# Side-chain preferences of a minibinder against a Chryseobacterium DNA primase

The target was a DNA primase from the Chryseobacterium group, possibly a single domain of it.

Target sequence: MEITAIKERLSLSEVLQHYSLQPKNKMLKCFMHEDKTASLQVNLEKNFYKCHACGKTGDVIQFIEDYEKLTKHEAIKKAEGMTNPESALKNTSLGDTGDFG

Starting design, an 81-residue minibinder: PSIRELIKLVEYANRYETIRYLREILSLLRRQYGYREEFRPNIRLLDKVYYYLKNNPDISDFEFKFKAEFISNAALYIMDN

Folding the sequences together gives this model.
């Protein structure tokens, strides 16, 4: 399955649910560094995240890669396995907005 | 006004009003929660993002809103923990 099709079908909300992560006010403690408060912001409409403390940002595939510490190829395969046809109509691709400093 | 009231005002504010409200939010947050050492690094992070918004008037509306929301939501997180 092509990457664009995966990102259209897989929402960040679904990825977070898969990992049992429940954002509070669209925020999570970052899992890429020691974070005693919430620095990781999620955008569930556009399906991307940004940690304002460490600067990491990405789409649903990047989230899987970072959370499970996978290669990009492994993350794409994992994302394909999570894909739900019903969610494809609701997702906004992150690729065009990933440049937030 | 309280931090929560200011956050609600930010939702409908233009950029100029938003910068003013965020400044007040950060002032109150530091005053009420700055004694908690575990919050000081994040409060400093919010200051950095605030000054980025203040000093960069030409960023997109999307980026402005996203970062303004970060400040508001991080403040709520601190208040609830």
């Amino acid at each position: 399955m092509e990457i664009t099709a995966i990102k259209e079908r897989l929402s960040l909300s679904e990825v977070l649910q898969h990992y049992s992560l429940q954002p509070k006010n669209k925020m999570l403690k970052c899992f890429m560094h020691e974070d005693k408060t919430a620095s990781l912001q999620v955008n569930l409409e556009k399906n991307f995240y940004k940690c304002h403390a460490c600067g990491k940002t990405g789409d649903v595939i990047q989230f899987i890669e970072d959370y499970e510490k996978l290669t990009k190829h492994e993350a794409i395969k994992k994302a394909e396995g999570m894909t739900n046809p019903e969610s494809a109509l609701k997702n906004t691709s992150l690729g065009d907005t990933g440049d937030f400093g | 006004p309280s931090i929560r009231e200011l956050i609600k005002l930010v939702e409908y504010a233009n950029r100029y009003e938003t910068i003013r409200y965020l400044r007040e939010i950060l002032s109150l947050l530091r005053r009420q929660y700055g004694y908690r050492e575990e919050f000081r690094p994040n409060i400093r992070l919010l200051d950095k993002v605030y000054y980025y918004l203040k000093n960069n008037p030409d960023i997109s509306d999307f980026e402005f809103k996203f970062k303004a929301e970060f400040i508001s939501n991080a403040a709520l997180y601190i208040m609830d923990n």

All structures and binding outcomes here were computed, and none was checked by experiment.

The binder met the target through helices 3 and 4. On helix 3, F39 and N42 lay against target T37, and L45 against target H52 and A53. Along helix 4, F62, F66 and F70 covered a surface built around target strand residues Q41, F48 and K50. Farther along, N73 and Y77 reached the target's loops, and D80 formed a salt bridge with target K24.

Every mutation was made in the binder, and each variant was compared with the baseline, the best design up to that point.

## Helix 3 and the start of helix 4

The first variant was F39T+L45S+A74L. F39 had rested on target T37 and L45 on H52 and A53, while A74 grazed A38. This binder was predicted to bind far less avidly than the baseline, and it could not be placed reliably. Exchanging two hydrophobic side chains for small polar ones may have removed too much buried surface.

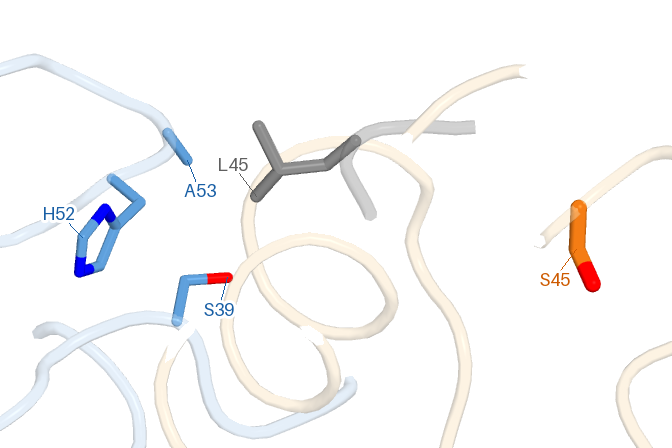
L45S near target S39, H52 and A53, with the variant laid onto the earlier pose (old side chain gray, new orange, target residues blue). Here and below, any dashes link polar atoms that lie close in one sampled model; some don't hold up in repeat predictions, and the text doesn't count them.

In F62L+F66Y+K67L, F62 had contacted target K46 and F48, F66 had covered Q41, F48, K50 and H52, and K67 had brushed H52. The modelled binding was much looser, with no dependable pose. Reshaping both rings together may have spoiled the fit around target F48.

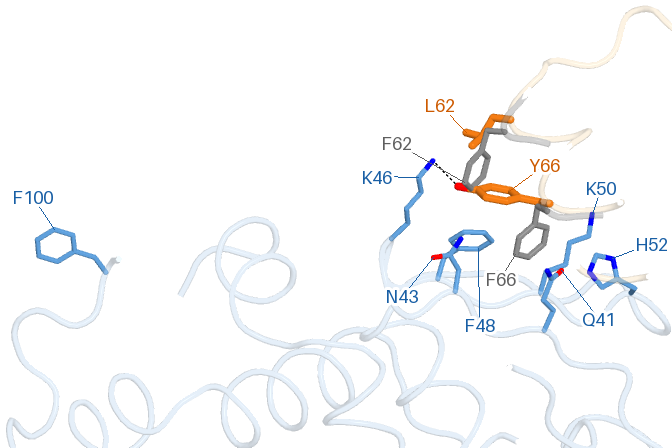
F66Y and F62L beside target Q41, K46, F48, K50 and H52.

## The periphery and the target's strands

L9R+N14S+K48R changed residues that had no steady hold on the target. With these mutations, predicted binding was enhanced, and the variant became the baseline. R48 lightly touched target H52 and A53, and binder F66 and K67 picked up F100 in the target's tail. R9 and S14 stayed out of contact, so the source of the gain was uncertain.

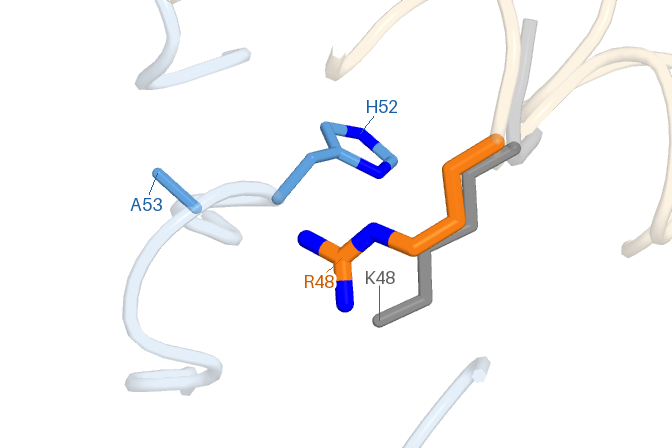
K48R beside target H52 and A53.

K65E+F66T+A74M altered K65, which had no steady partner, the broadly engaged F66, and A74 at the edge of target A38. The binder was expected to bind more avidly, and these mutations were also carried forward. In a shifted pose, E65 formed a salt bridge with target K46. T66 kept the backbone hydrogen bond to target Q41 and the contact with F48, while M74 skimmed M27 and T37 through S39.

Binder E69 gained a hydrogen bond to target N43, and N42 now bonded to the backbone of target T37, although K67 ended up near the like-charged target K50. The new polar pairings plausibly outweighed the lost aromatic surface, but no single mutation could be credited.

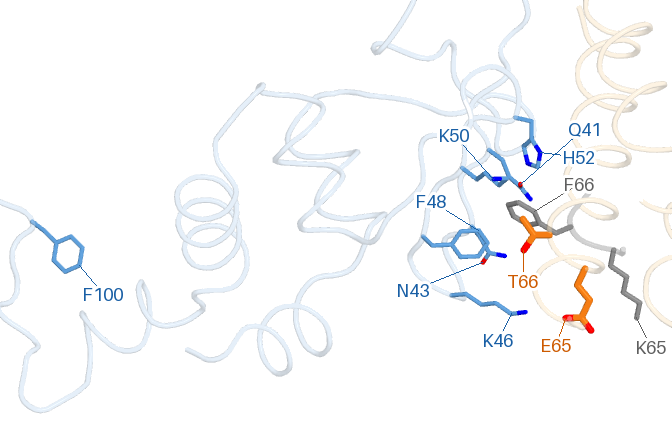
F66T and K65E near target Q41, N43, K46, F48 and K50.

## The loop around target T37

K8E+N42H+M74Q replaced the noncontacting K8, the N42 bonded to target T37, and the lightly engaged M74. The prediction was for much looser binding. H42 still lay against T37, but Q74 now supplied the backbone hydrogen bond. Binder E69 left target N43 for K26, while the E65 salt bridge and L45's contact with target H52 disappeared. The new bonds apparently did not repay those losses.

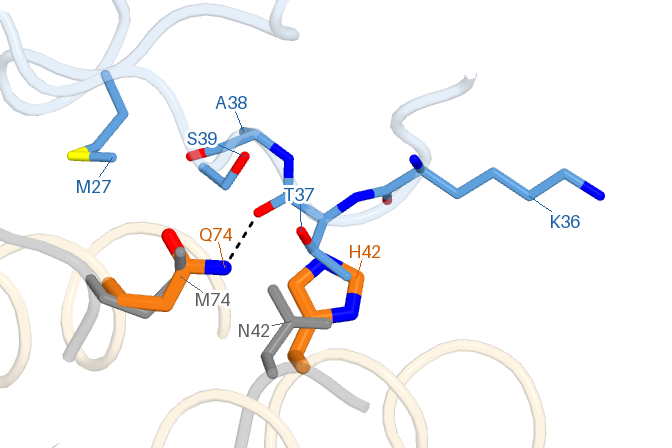
M74Q and N42H near target M27, T37, A38 and S39.

F62L+T66K+M74L changed F62 and T66, both against target F48, along with M74 beside the T37 loop. Computed binding was sharply reduced, and no credible pose emerged. K66 may have been unwelcome near target K46 and K50, and leucine offered F48 less surface than a ring.

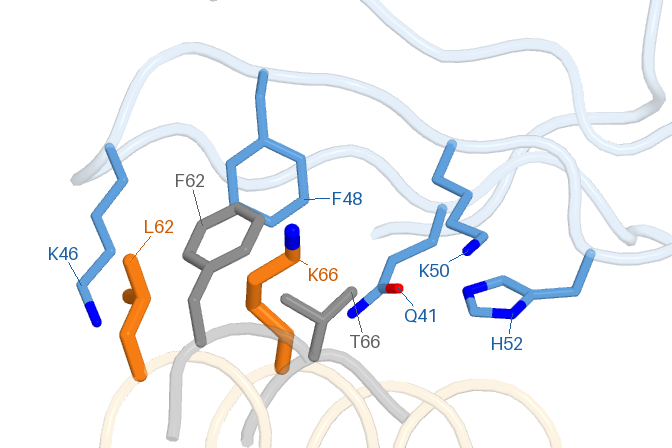
T66K and F62L near target Q41, K46, F48 and K50.

## The middle and far end of helix 4

In L45I+F70Y+Y77L, L45 had touched target H52, F70 had spanned M27, Q41 and H52, and Y77 had lain across K24, N25 and A38. This variant was expected to bind far less avidly, and its placement was unresolved. The mutations were fairly conservative, suggesting that shape mattered as well as hydrophobicity.

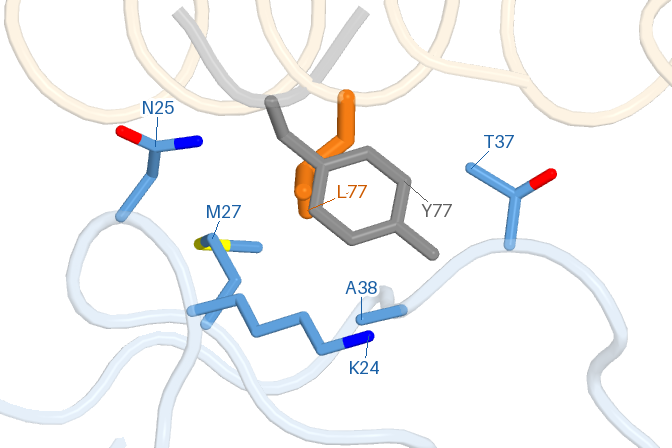
Y77L near target K24, N25 and A38.

E65Y+F70I+Y77K replaced the partner of target K46 and the rings facing M27 and K24. Binding was modelled as much looser, without a trustworthy pose. Tyrosine could not preserve the salt bridge, and K77 would probably have put a positive charge beside target K24.

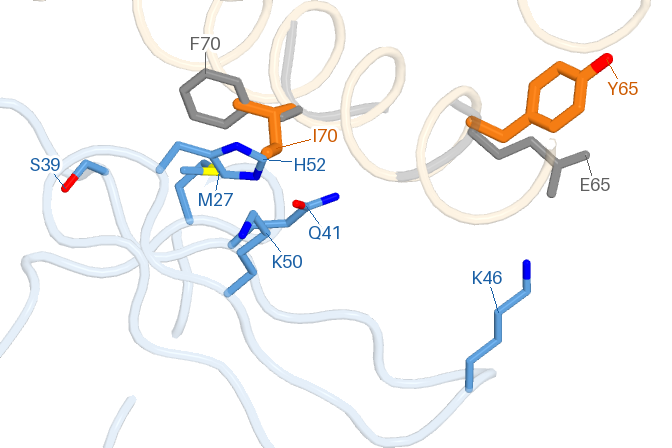
F70I and E65Y near target M27, Q41, K46 and H52, with the variant laid onto the earlier pose.

L45F+F70N+L76K altered L45 and F70, which shared target H52, and L76, which rested on N25. With these mutations, predicted binding fell steeply and the binder found no settled position. The small, polar N70 probably covered target M27 poorly, and F45 may have crowded H52.

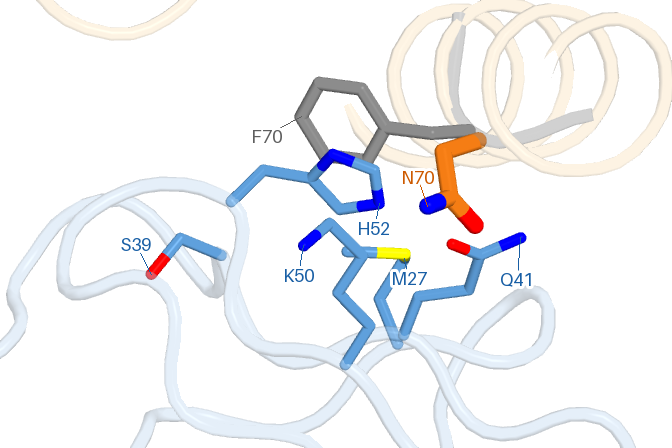
F70N near target M27, Q41 and H52, with the variant laid onto the earlier pose.

F62Y+M74F+N81Q changed F62 on target F48, M74 by the T37 loop, and the terminal N81, which brushed K24 and N25. The binder was predicted to bind far less avidly, with no reliable pose. A rigid ring at 74 may have fitted worse than flexible methionine, though the added hydroxyl at 62 was also a candidate.

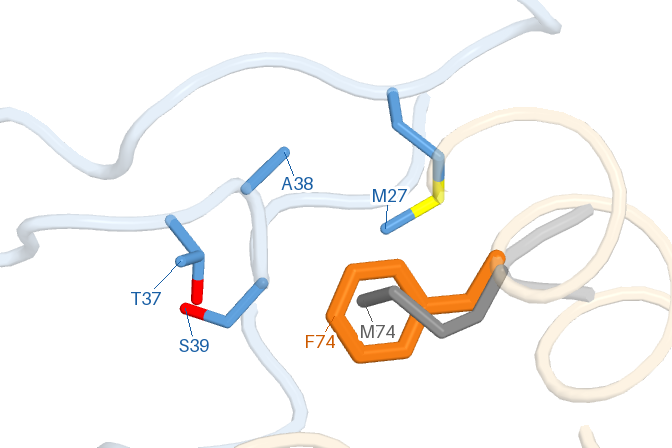
M74F near target M27, T37, A38 and S39.

## Contacts along the target's loops

N42Y+F62M+L76Q replaced the residues facing target T37, F48 and N25, respectively. The computed outcome was much looser binding. Y42 stayed against T37 without the hydrogen bond, M62 retained F48, and Q76 only grazed N25. As in the N42H variant, E69 switched to target K26, and the links to K46 and from L45 to H52 were lost. A ring at 42 may have displaced the binder in both cases.

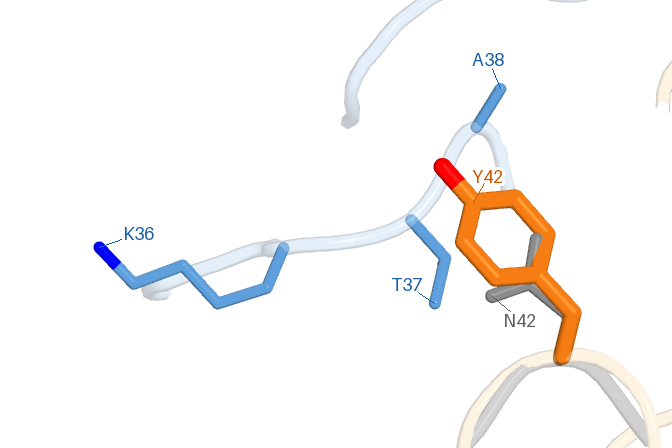
N42Y near target K36, T37 and A38, with the old binder laid onto the new pose.

In F70L+N73R+N81Q, F70 had contacted target M27, Q41 and H52, N73 had lain against K26 and M27, and N81 had brushed K24 and N25. Predicted binding was greatly reduced, and the pose was indeterminate. R73 may have been repelled by target K26.

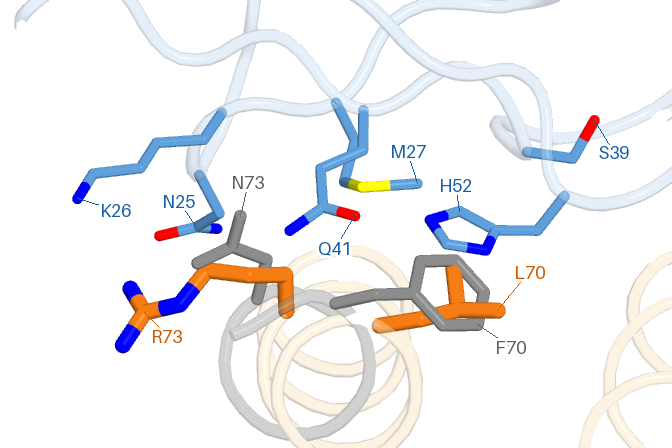
F70L and N73R near target K26, M27, Q41 and H52.

F62L+F70L+N81R exchanged the rings on target F48 and M27 for leucines and changed the terminus near K24. This binder was expected to bind far less avidly and lacked a convincing pose. Leucine preserved hydrophobicity, but probably not the broad, flat contact of phenylalanine.

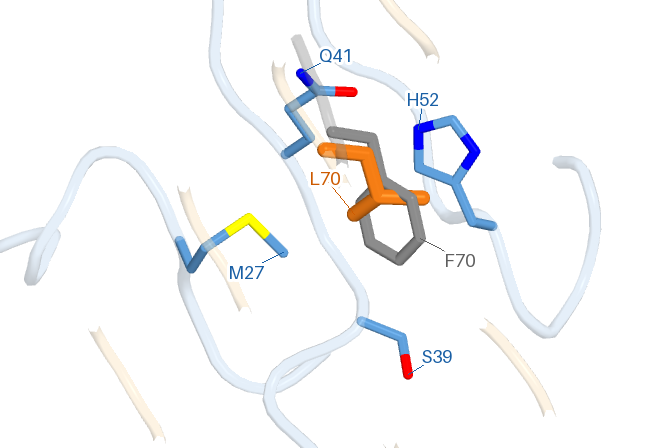
F70L near target M27, S39, Q41 and H52.

## The polar rim and target H52

In P41K+E69R+D80E, P41 had grazed target T37, while E69 and D80 had hydrogen-bonded to N43 and N25. Modelled binding was much looser. K41 settled against T37 and E80 kept its bond, but R69 only skimmed target Q41, N43 and E45. The E65 salt bridge and N73's contact with target K26 also vanished. Added positive charge may have suited this lysine-rich face poorly.

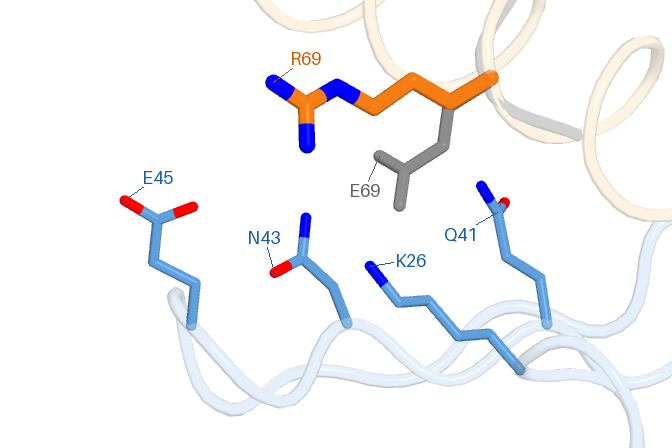
E69R near target K26, Q41, N43 and E45.

N42D+L45Q+L76Q put more polar residues where the baseline had met target T37, H52 and N25. With these mutations, computed binding dropped markedly. D42 hydrogen-bonded to T37, Q45 bonded to the backbone of H52, and Q76 stayed on N25. However, F70 lost target Q41 and N73 lost K26, suggesting that the hydrogen bonds did not make up for poorer packing.

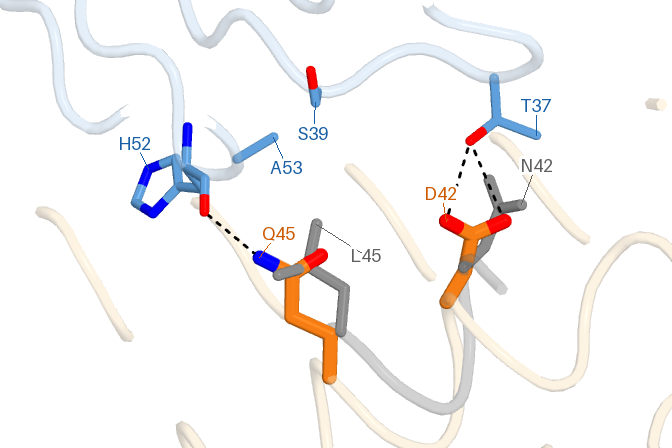
L45Q and N42D near target T37, S39, H52 and A53.

K67E+F70Y+Y77H reversed the charge beside target K50 and changed the rings on M27 and K24. The binder was predicted to bind far less avidly. Yet E67 formed a salt bridge with K50, Y70 kept its partners, and H77 bonded to the backbone of K24 while retaining A38. N42 lost its bond to target T37 and position 77 no longer covered N25, but the contacts did not readily explain so large a decline.

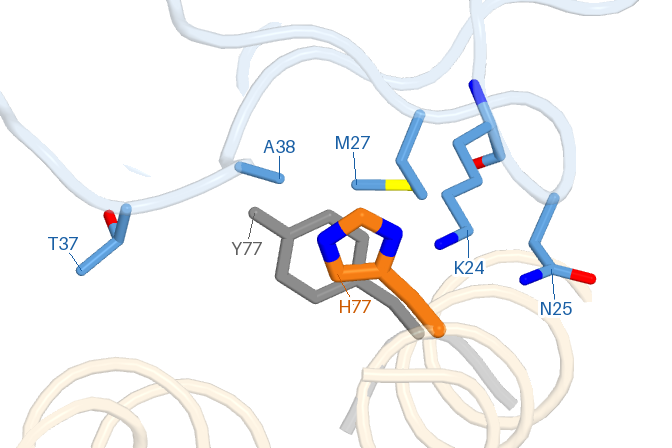
Y77H near target K24, N25 and A38.

K67T+E69Y+F70A replaced K67 near target K50, E69 bonded to N43, and F70 across M27, Q41 and H52. The prediction was for much looser binding. T67 and Y69 made only glancing contacts, and A70 kept Q41 and H52 but not M27. Binder R48 gained a bond to the backbone of target A53, L45 slid from target H52 to S39, and the E65 salt bridge broke. Any relief from removing the like charge was apparently outweighed.

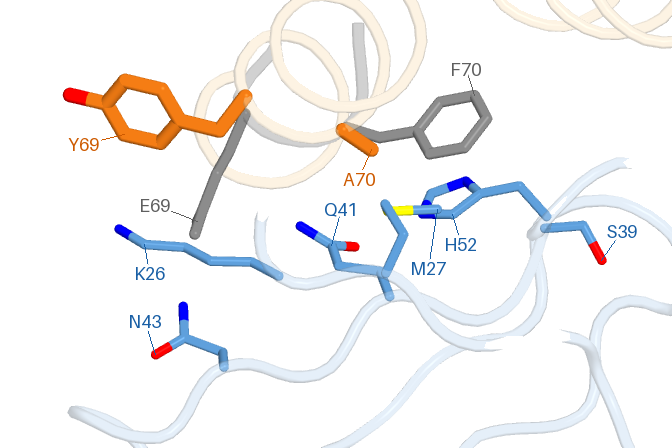
F70A and E69Y near target M27, Q41, N43 and H52.

## The assembled interface

The best design carried L9R+N14S+K48R+K65E+F66T+A74M. It was predicted to bind better than the starting design, with a confidently modelled interface.

Final sequence: PSIRELIKRVEYASRYETIRYLREILSLLRRQYGYREEFRPNIRLLDRVYYYLKNNPDISDFEFETKAEFISNMALYIMDN

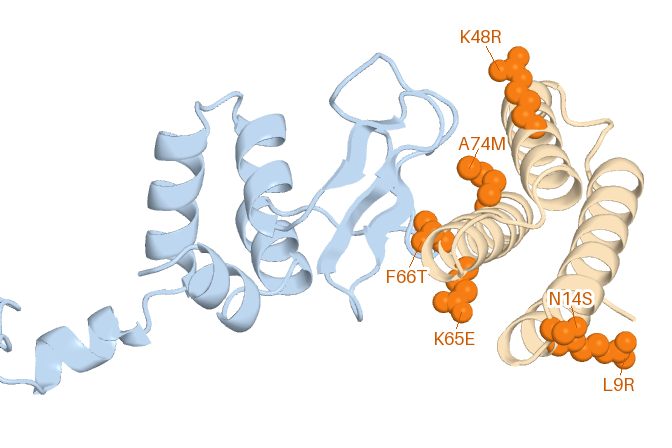
The final complex, with the target pale blue, the binder pale orange and the side chains that differ from the start as orange spheres.

## What the target wants from a binder

Because mutations were always combined, these preferences are inferences. The predictions favored hydrophobic contacts of a particular shape: binder F70 across target M27, Q41 and H52, F62 on F48, L45 on H52, and Y77 over K24, N25 and A38. Every variant replacing one of these fared much worse, even when the replacement was similar. Position 66 accepted a small threonine, alongside glutamate at 65 and methionine at 74.

Around that core, the predictions favored N42 bonded to the backbone of target T37, E65 paired with K46, and E69 bonded to N43, with N73, L76 and D80 lining the target's K24–M27 loop. They argued against rings at 42, new positive charges at 66, 69, 73 or 77, and gaining an isolated hydrogen bond or salt bridge at the expense of the established packing.